# Nanobody mutations against a Bacteroidaceae redoxin domain-containing protein

The surface covered by the nanobody combined a helical stretch, several loops and a little β-strand, with aromatic and aliphatic side chains lying among polar ones. It belonged to a redoxin domain-containing protein from Bacteroidaceae.

Target sequence: MKKYLCLMTFACLFSLIASGQEVIKMDRAMFLDKVFDYTQSQTWKYKGELPAIIDLYADWCGPCRRMAPVMQELAKEYAGKIVIYKINVDKEQELAALFGATSIPLFVLIPKEGEPQLIKGAADKALYVKAIEDFLLK

Starting nanobody (VHH): QVQLVESGGGLVQPGGSLRLSCAASGFSIFVSPMTWVRQAPGKGPEWIAVIYMFGVEPRTDSTKGRFTISRDNAKNTLYLQMTSLKPEDTALYYCAKLSPSGGEIEYRGPGTQVTVSS

Folding the sequences together gives this model.
Amino acid sequence: MKKYLCLMTFACLFSLIASGQEVIKMDRAMFLDKVFDYTQSQTWKYKGELPAIIDLYADWCGPCRRMAPVMQELAKEYAGKIVIYKINVDKEQELAALFGATSIPLFVLIPKEGEPQLIKGAADKALYVKAIEDFLLK
Amino acid sequence: QVQLVESGGGLVQPGGSLRLSCAASGFSIFVSPMTWVRQAPGKGPEWIAVIYMFGVEPRTDSTKGRFTISRDNAKNTLYLQMTSLKPEDTALYYCAKLSPSGGEIEYRGPGTQVTVSS
């Protein structure tokens, strides 16, 4: 009887580790559910358990395509510490407008507590590593 | 009904400071792009800065570093803090709610007059 209880808790932990390794495609419904429901609240409160990065991109954007593998590397390197999403601005025009995405790529850095910060444009991986370490994980 | 009401204008000496307020109702200033615009007699409108959910985009170089756009989401109120005021800052100042794209004025207030004179 007692040994079955211990086995169930181990299985739950392994499932959580596997879910945070890739950049996640985000639409409006997922944003409202995982990040912030702006239809219900006028005060920013991040809903996620981990700090996040949102990559606002378009398929026609050359610099965005160059940054995609960098974001995938960071998602793997920081698995369990941050979550990385991507939003296609051509498919999610309402979300793009909320962040003022007039130029892409745009990266929205969302801390566990407090307001997001923005990084405009493509840069070297080291800049994003520094932003993760100094702002999201401090 | 969307309504924007500015206050805080007046007569001020060069080098002085003013804080303009824009009380908004009928929508959330947090999720809508907002701007302050000024218009002097005989001149075209001049957008000072746009405030988005998380960021500010300056639009006019001559006010950069002297004017700061901000908001209080709990009061649904937009602000323009003006410092080091000059006679050329004399204008009607109004706040505006922008389209979701941030490119067009959807609604504006009647404005508040700022006069900088010795």

Numbering ran sequentially along each chain, not by an antibody scheme. The target site comprised helical Gln93, Glu94, Ala97, Leu98 and Phe99, strand residue Leu118, and loop residues including Phe36, Tyr38, Gln42, Trp44, Gly100, Thr102, Glu115 and Pro116.

All structures and outcomes were computed, and none was backed by experiment. Each candidate was made from, and compared with, the best design so far, called the reference. The first reference was the starting nanobody, which could not be placed reliably on the target.

## Candidate 1: p.Phe54Trp

Binder Phe54 in CDR2, whose contacts were unknown, became the larger tryptophan. The mutation was expected to hurt. The pose remained uncertain, so no contact could explain the loss.

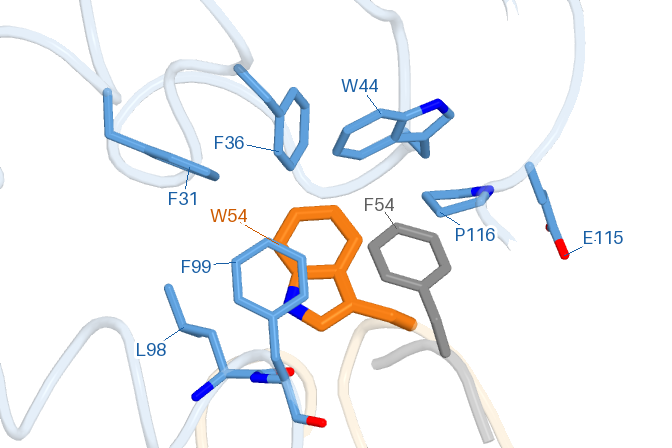
Binder p.Phe54Trp, with the old side chain gray, the new one orange, and target residues including Trp44, Phe99 and Pro116 blue. Each close-up shows one of several predicted models, with close polar atoms joined by dashes; only those that persist from model to model count as bonds in the text.

## Candidate 2: p.Ser28Met/p.Phe54His

Methionine replaced Ser28 in CDR1, and the more polar histidine ring replaced Phe54; neither old residue had known partners. Together they were expected to hurt. No dependable pose emerged, and their effects could not be separated.

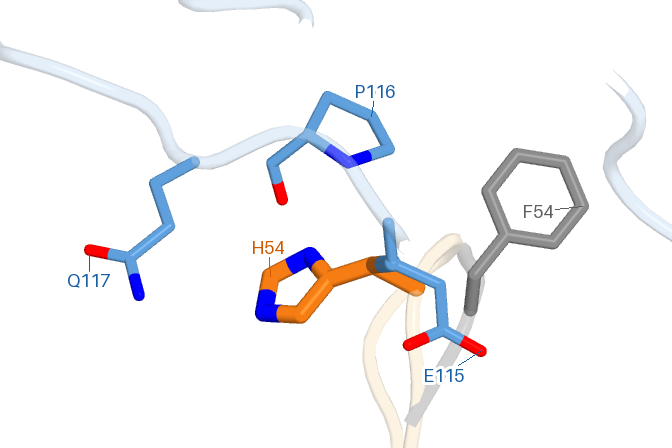
Binder p.Phe54His with target Glu115, Pro116 and Gln117, the old binder overlaid on the new pose.

## Candidate 3: p.Phe30Met/p.Phe54Val

Phe30 in CDR1 and Phe54, both without assigned contacts, gave up their rings for flexible methionine and short, branched valine. This pair was expected to hurt. Lost aromatic surface was a possible cause, but the placement was too doubtful to tell.

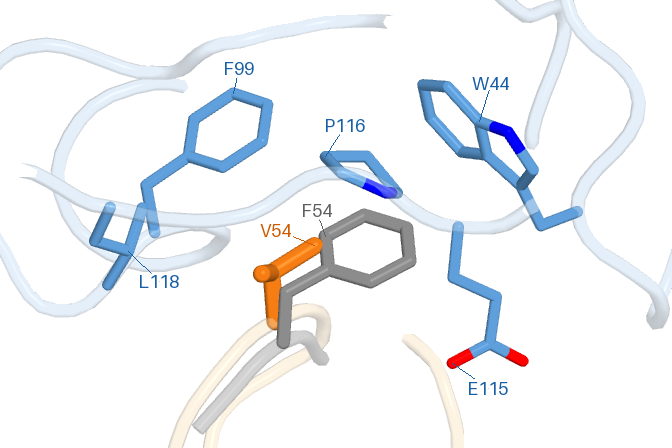
Binder p.Phe54Val with target Trp44, Phe99, Glu115, Pro116 and Leu118.

## Candidate 4: p.Ser28Gln

Binder Ser28, with no established partner, became the longer but still polar glutamine. Little difference was expected. The binding mode stayed unresolved, and the reference was kept.

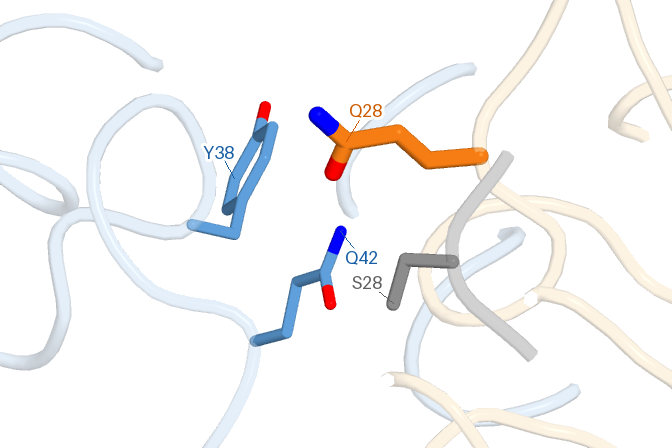
Binder p.Ser28Gln with target Tyr38 and Gln42.

## Candidate 5: p.Ser28His/p.Phe54Leu

Histidine replaced binder Ser28 while leucine, hydrophobic but not aromatic, replaced Phe54, both at positions with undefined contacts. The combination was expected to hurt. It gave no trustworthy pose and could not by itself show which mutation was responsible.

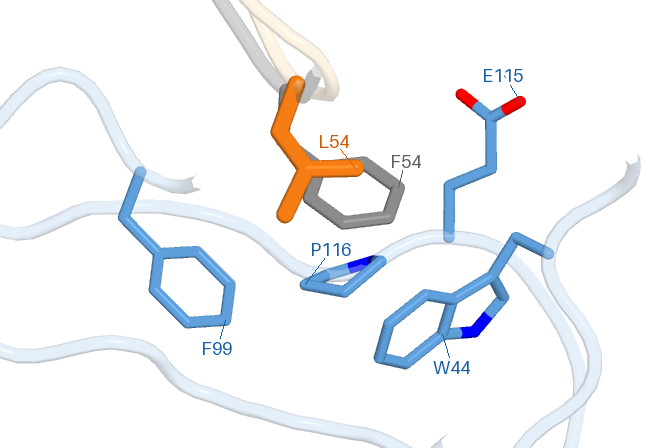
Binder p.Phe54Leu with target Trp44, Phe99, Glu115 and Pro116.

## Candidate 6: p.Ser28Phe

The small binder Ser28, its surroundings still uncertain, became a bulky phenylalanine. This was expected neither to help nor to hurt. The added hydrophobic surface did not settle the pose and was not retained.

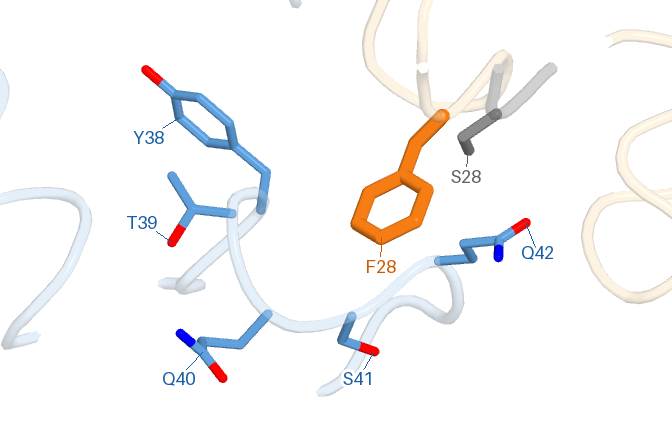
Binder p.Ser28Phe with the target stretch from Tyr38 to Gln42.

## Candidate 7: p.Ser28His

Histidine was introduced alone at binder Ser28, which had no known contact. The expected effect was negligible, and the pose remained unreliable. With glutamine and phenylalanine also neutral, the position appeared tolerant in this background.

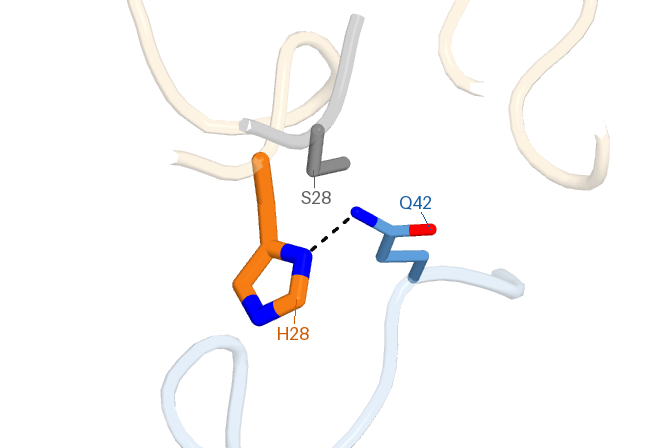
Binder p.Ser28His with target Gln42.

## Candidate 8: p.Phe54Leu

Leucine was introduced alone at binder Phe54, whose partners remained undefined. It was expected to hurt. Although no credible pose showed why, this result and the neutral p.Ser28His pointed to leucine as the cause of the loss in candidate 5.

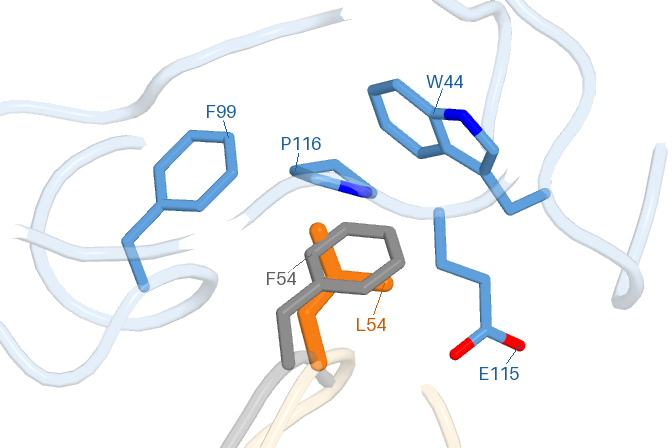
Binder p.Phe54Leu alongside target Trp44, Phe99, Glu115 and Pro116.

## Candidate 9: p.Phe54Tyr

Tyrosine added a hydroxyl to the ring of binder Phe54, again without known contacts. The addition was expected to hurt, and placement stayed uncertain. Since larger, more polar and non-aromatic replacements had all lost ground, the position seemed to favor phenylalanine's particular shape and nonpolar ring.

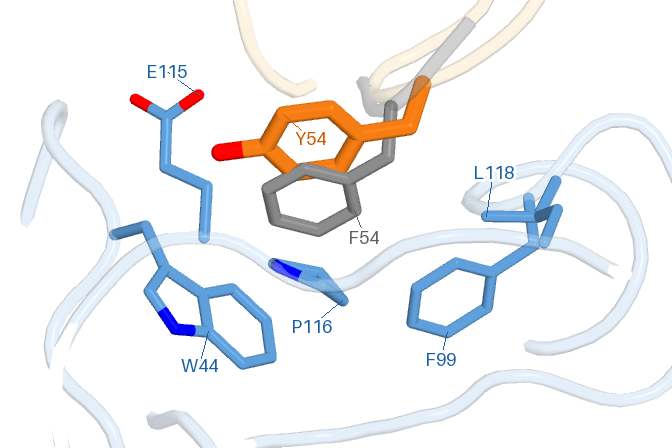
Binder p.Phe54Tyr with target Trp44, Phe99, Glu115, Pro116 and Leu118.

## Candidate 10: p.Pro100Leu

In CDR3 of the still unplaced starting binder, Pro100 became leucine. This was expected to help greatly, and the candidate became the reference.

A defined pose appeared, with binder Leu100 resting against target Glu94, Ala97 and Leu98. Leucine probably suited this helical patch by reaching the alanine, the leucine and the nonpolar stem of the glutamate. Removing proline's backbone constraint may also have let CDR3 adjust.

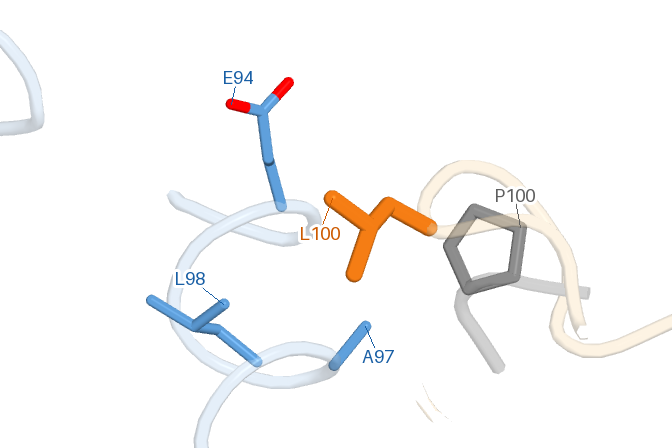
Binder p.Pro100Leu with target Glu94, Ala97 and Leu98.

## Candidate 11: p.Phe30Tyr/p.Phe54Lys

Binder Phe30 became tyrosine and Phe54 became lysine. In the reference, the former lay against target Phe36 and Trp44, and the latter against target Trp44, Phe99, Glu115 and Pro116. The pair was expected to hurt severely.

The defined pose was lost. A charge in a largely hydrophobic site was a plausible cause, despite the nearby target Glu115, and fitted the earlier preference for phenylalanine. The hydroxyl on binder Tyr30 could also have contributed.

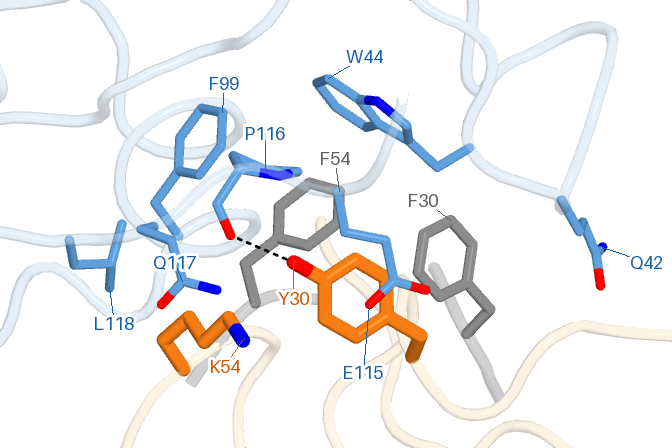
Binder p.Phe30Tyr/p.Phe54Lys with target residues including Gln42, Trp44, Phe99, Glu115 and Pro116.

## Candidate 12: p.Gly55Ser

Gly55 in CDR2, which made no persistent target contact, became serine. The mutation was expected to help substantially and joined p.Pro100Leu in the reference.

Binder Ser55 only grazed target Phe99 and Leu118. Elsewhere, binder Val31 gained contact with target Phe36, while binder Met53 lost a backbone-to-backbone hydrogen bond to target Leu98. These contacts hardly explained so large a gain; replacing flexible glycine may have steadied the loop carrying Phe54.

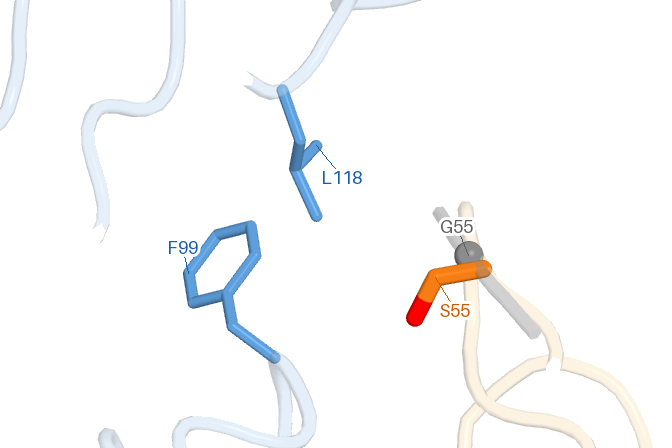
Binder p.Gly55Ser with target Phe99 and Leu118.

## Candidate 13: p.Met53Val

Met53 in CDR2, which sat against target Leu98 and Phe99, became valine. This was expected to hurt badly.

Valine kept the same partners, and binder Phe30 gained contact with target Thr43, so the contacts did not account for the loss. A short, β-branched side chain may have filled the space less well than long, flexible methionine.

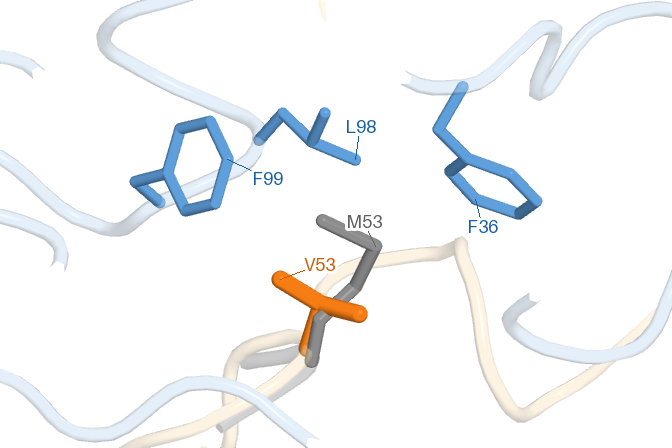
Binder p.Met53Val with target Phe36, Leu98 and Phe99.

## Candidate 14: p.Gly103Leu

Leucine replaced Gly103 in CDR3, which had no lasting contact with the target. The change was expected to hurt considerably.

The new leucine found no stable partner either. Binder Met53 regained its backbone hydrogen bond to target Leu98, but binder Val31 lost target Phe36 and binder Leu100 lost target Leu98. In this background, the added bulk seemed to shift existing packing without supplying any of its own.

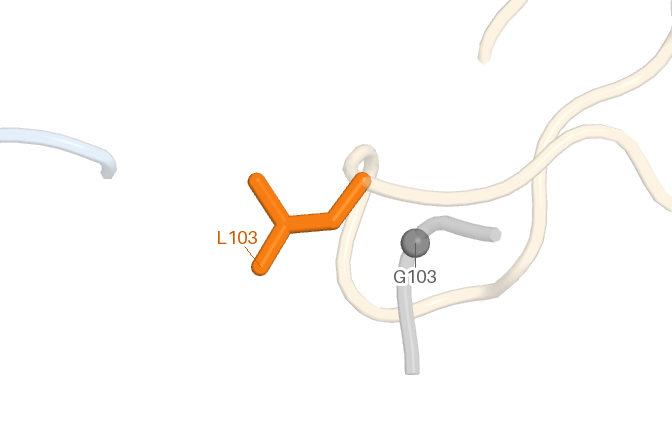
Binder p.Gly103Leu, with no target residue near enough to be drawn.

## Candidate 15: p.Val31Thr/p.Ser55Thr

Threonine replaced both Val31 in CDR1, which touched target Phe36 and Tyr38, and binder Ser55, which brushed target Phe99 and Leu118. No appreciable change was expected, and the reference stood.

Binder Thr31, similar in shape to valine, kept the same aromatic neighbors. Binder Thr55 leaned on target Leu118 and hydrogen-bonded to target Lys120. The extra bond brought no net benefit, although opposing effects of the two mutations could not be excluded.

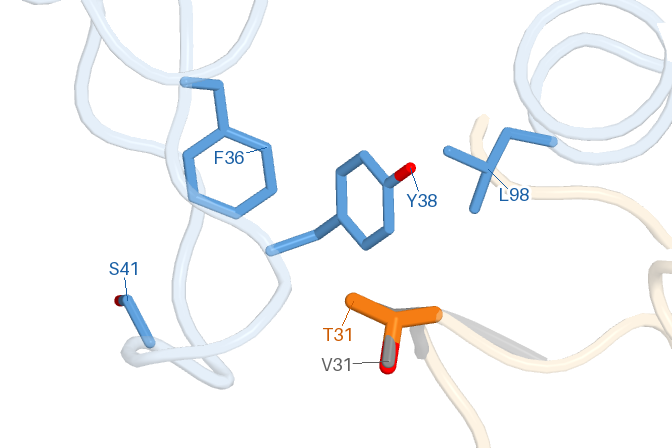
Binder p.Val31Thr with target Phe36, Tyr38, Ser41 and Leu98.

## Candidate 16: p.Gly102Asn/p.Gly103Leu

Gly102 and Gly103 in CDR3, neither in sustained contact with the target, became asparagine and leucine. Together they were expected to help, and both entered the reference.

Binder Leu103 now reached target Ala97, whereas binder Asn102 had no consistent target partner. Only the asparagine distinguished this design from candidate 14, so it may have reshaped the loop to bring leucine against the helix. It was never tried alone, leaving open whether the gain required both mutations.

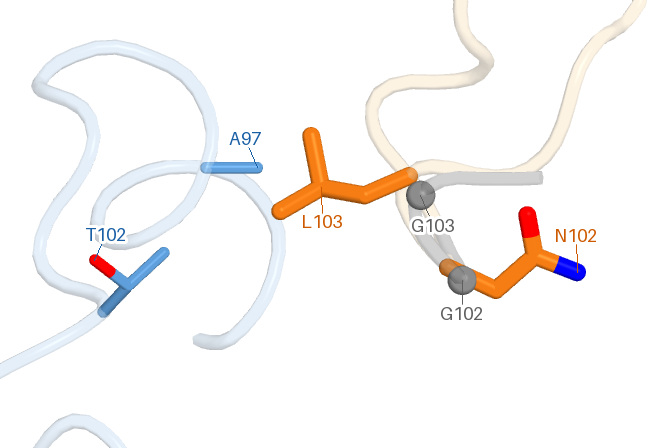
Binder p.Gly102Asn/p.Gly103Leu with target Ala97 and Thr102.

## Candidate 17: p.Met53Tyr

Binder Met53, which in this reference nestled among target Phe36, Leu98 and Phe99, became tyrosine. The mutation was expected to hurt greatly.

The nanobody could no longer be placed with confidence. A rigid ring with a polar tip probably fitted this hydrophobic site poorly. Given the loss with valine too, methionine's combination of reach and flexibility appeared important.

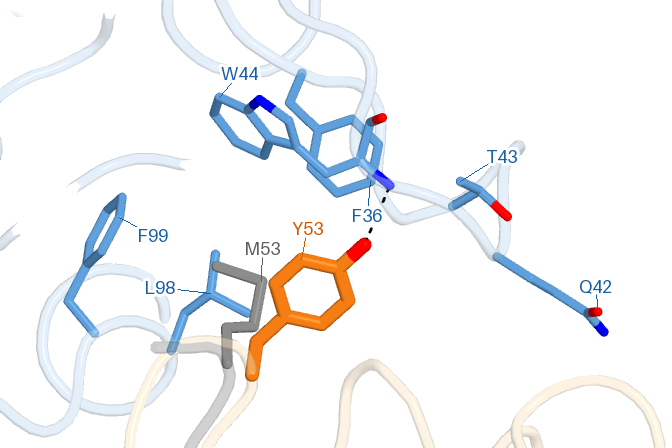
Binder p.Met53Tyr with target residues including Phe36, Trp44, Leu98 and Phe99.

## Resulting design: p.Gly55Ser/p.Pro100Leu/p.Gly102Asn/p.Gly103Leu

Candidate 16 was the best overall. Its accumulated mutations were expected to help greatly relative to the start, and its interface was predicted with confidence.

Final sequence: QVQLVESGGGLVQPGGSLRLSCAASGFSIFVSPMTWVRQAPGKGPEWIAVIYMFSVEPRTDSTKGRFTISRDNAKNTLYLQMTSLKPEDTALYYCAKLSLSNLEIEYRGPGTQVTVSS

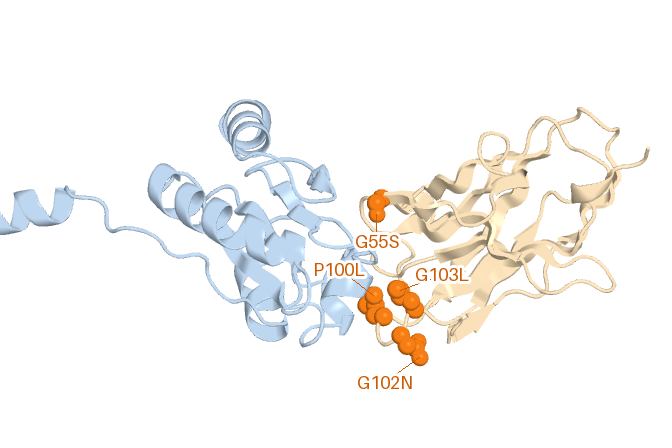
The whole final complex, with the target pale blue, the binder pale orange and side chains differing from the start as orange spheres.

## What the predictions favored for this target

The predictions favored a closely fitted, mostly hydrophobic interface. In CDR2, that meant phenylalanine at 54 against target Trp44, Phe99, Glu115 and Pro116, flexible methionine at 53 against target Phe36, Leu98 and Phe99, and serine rather than glycine at 55. In CDR3, it meant leucine at 100 on the target helix, with leucine at 103 reaching target Ala97 when asparagine occupied 102.

Binder Phe30 and Val31 covered the target's aromatic loop residues. Binder Tyr52 met target Phe99 and Gly100, and binder Glu57 hydrogen-bonded to target Thr102, though neither position was varied. Binder Ser28 touched target Gln42, but its tolerance of substitution was seen only before a pose was defined.

The changes to avoid, by these predictions, were replacing binder Phe54 even with another aromatic, putting valine or tyrosine at 53, keeping proline at 100, and introducing leucine at 103 while 102 remained glycine.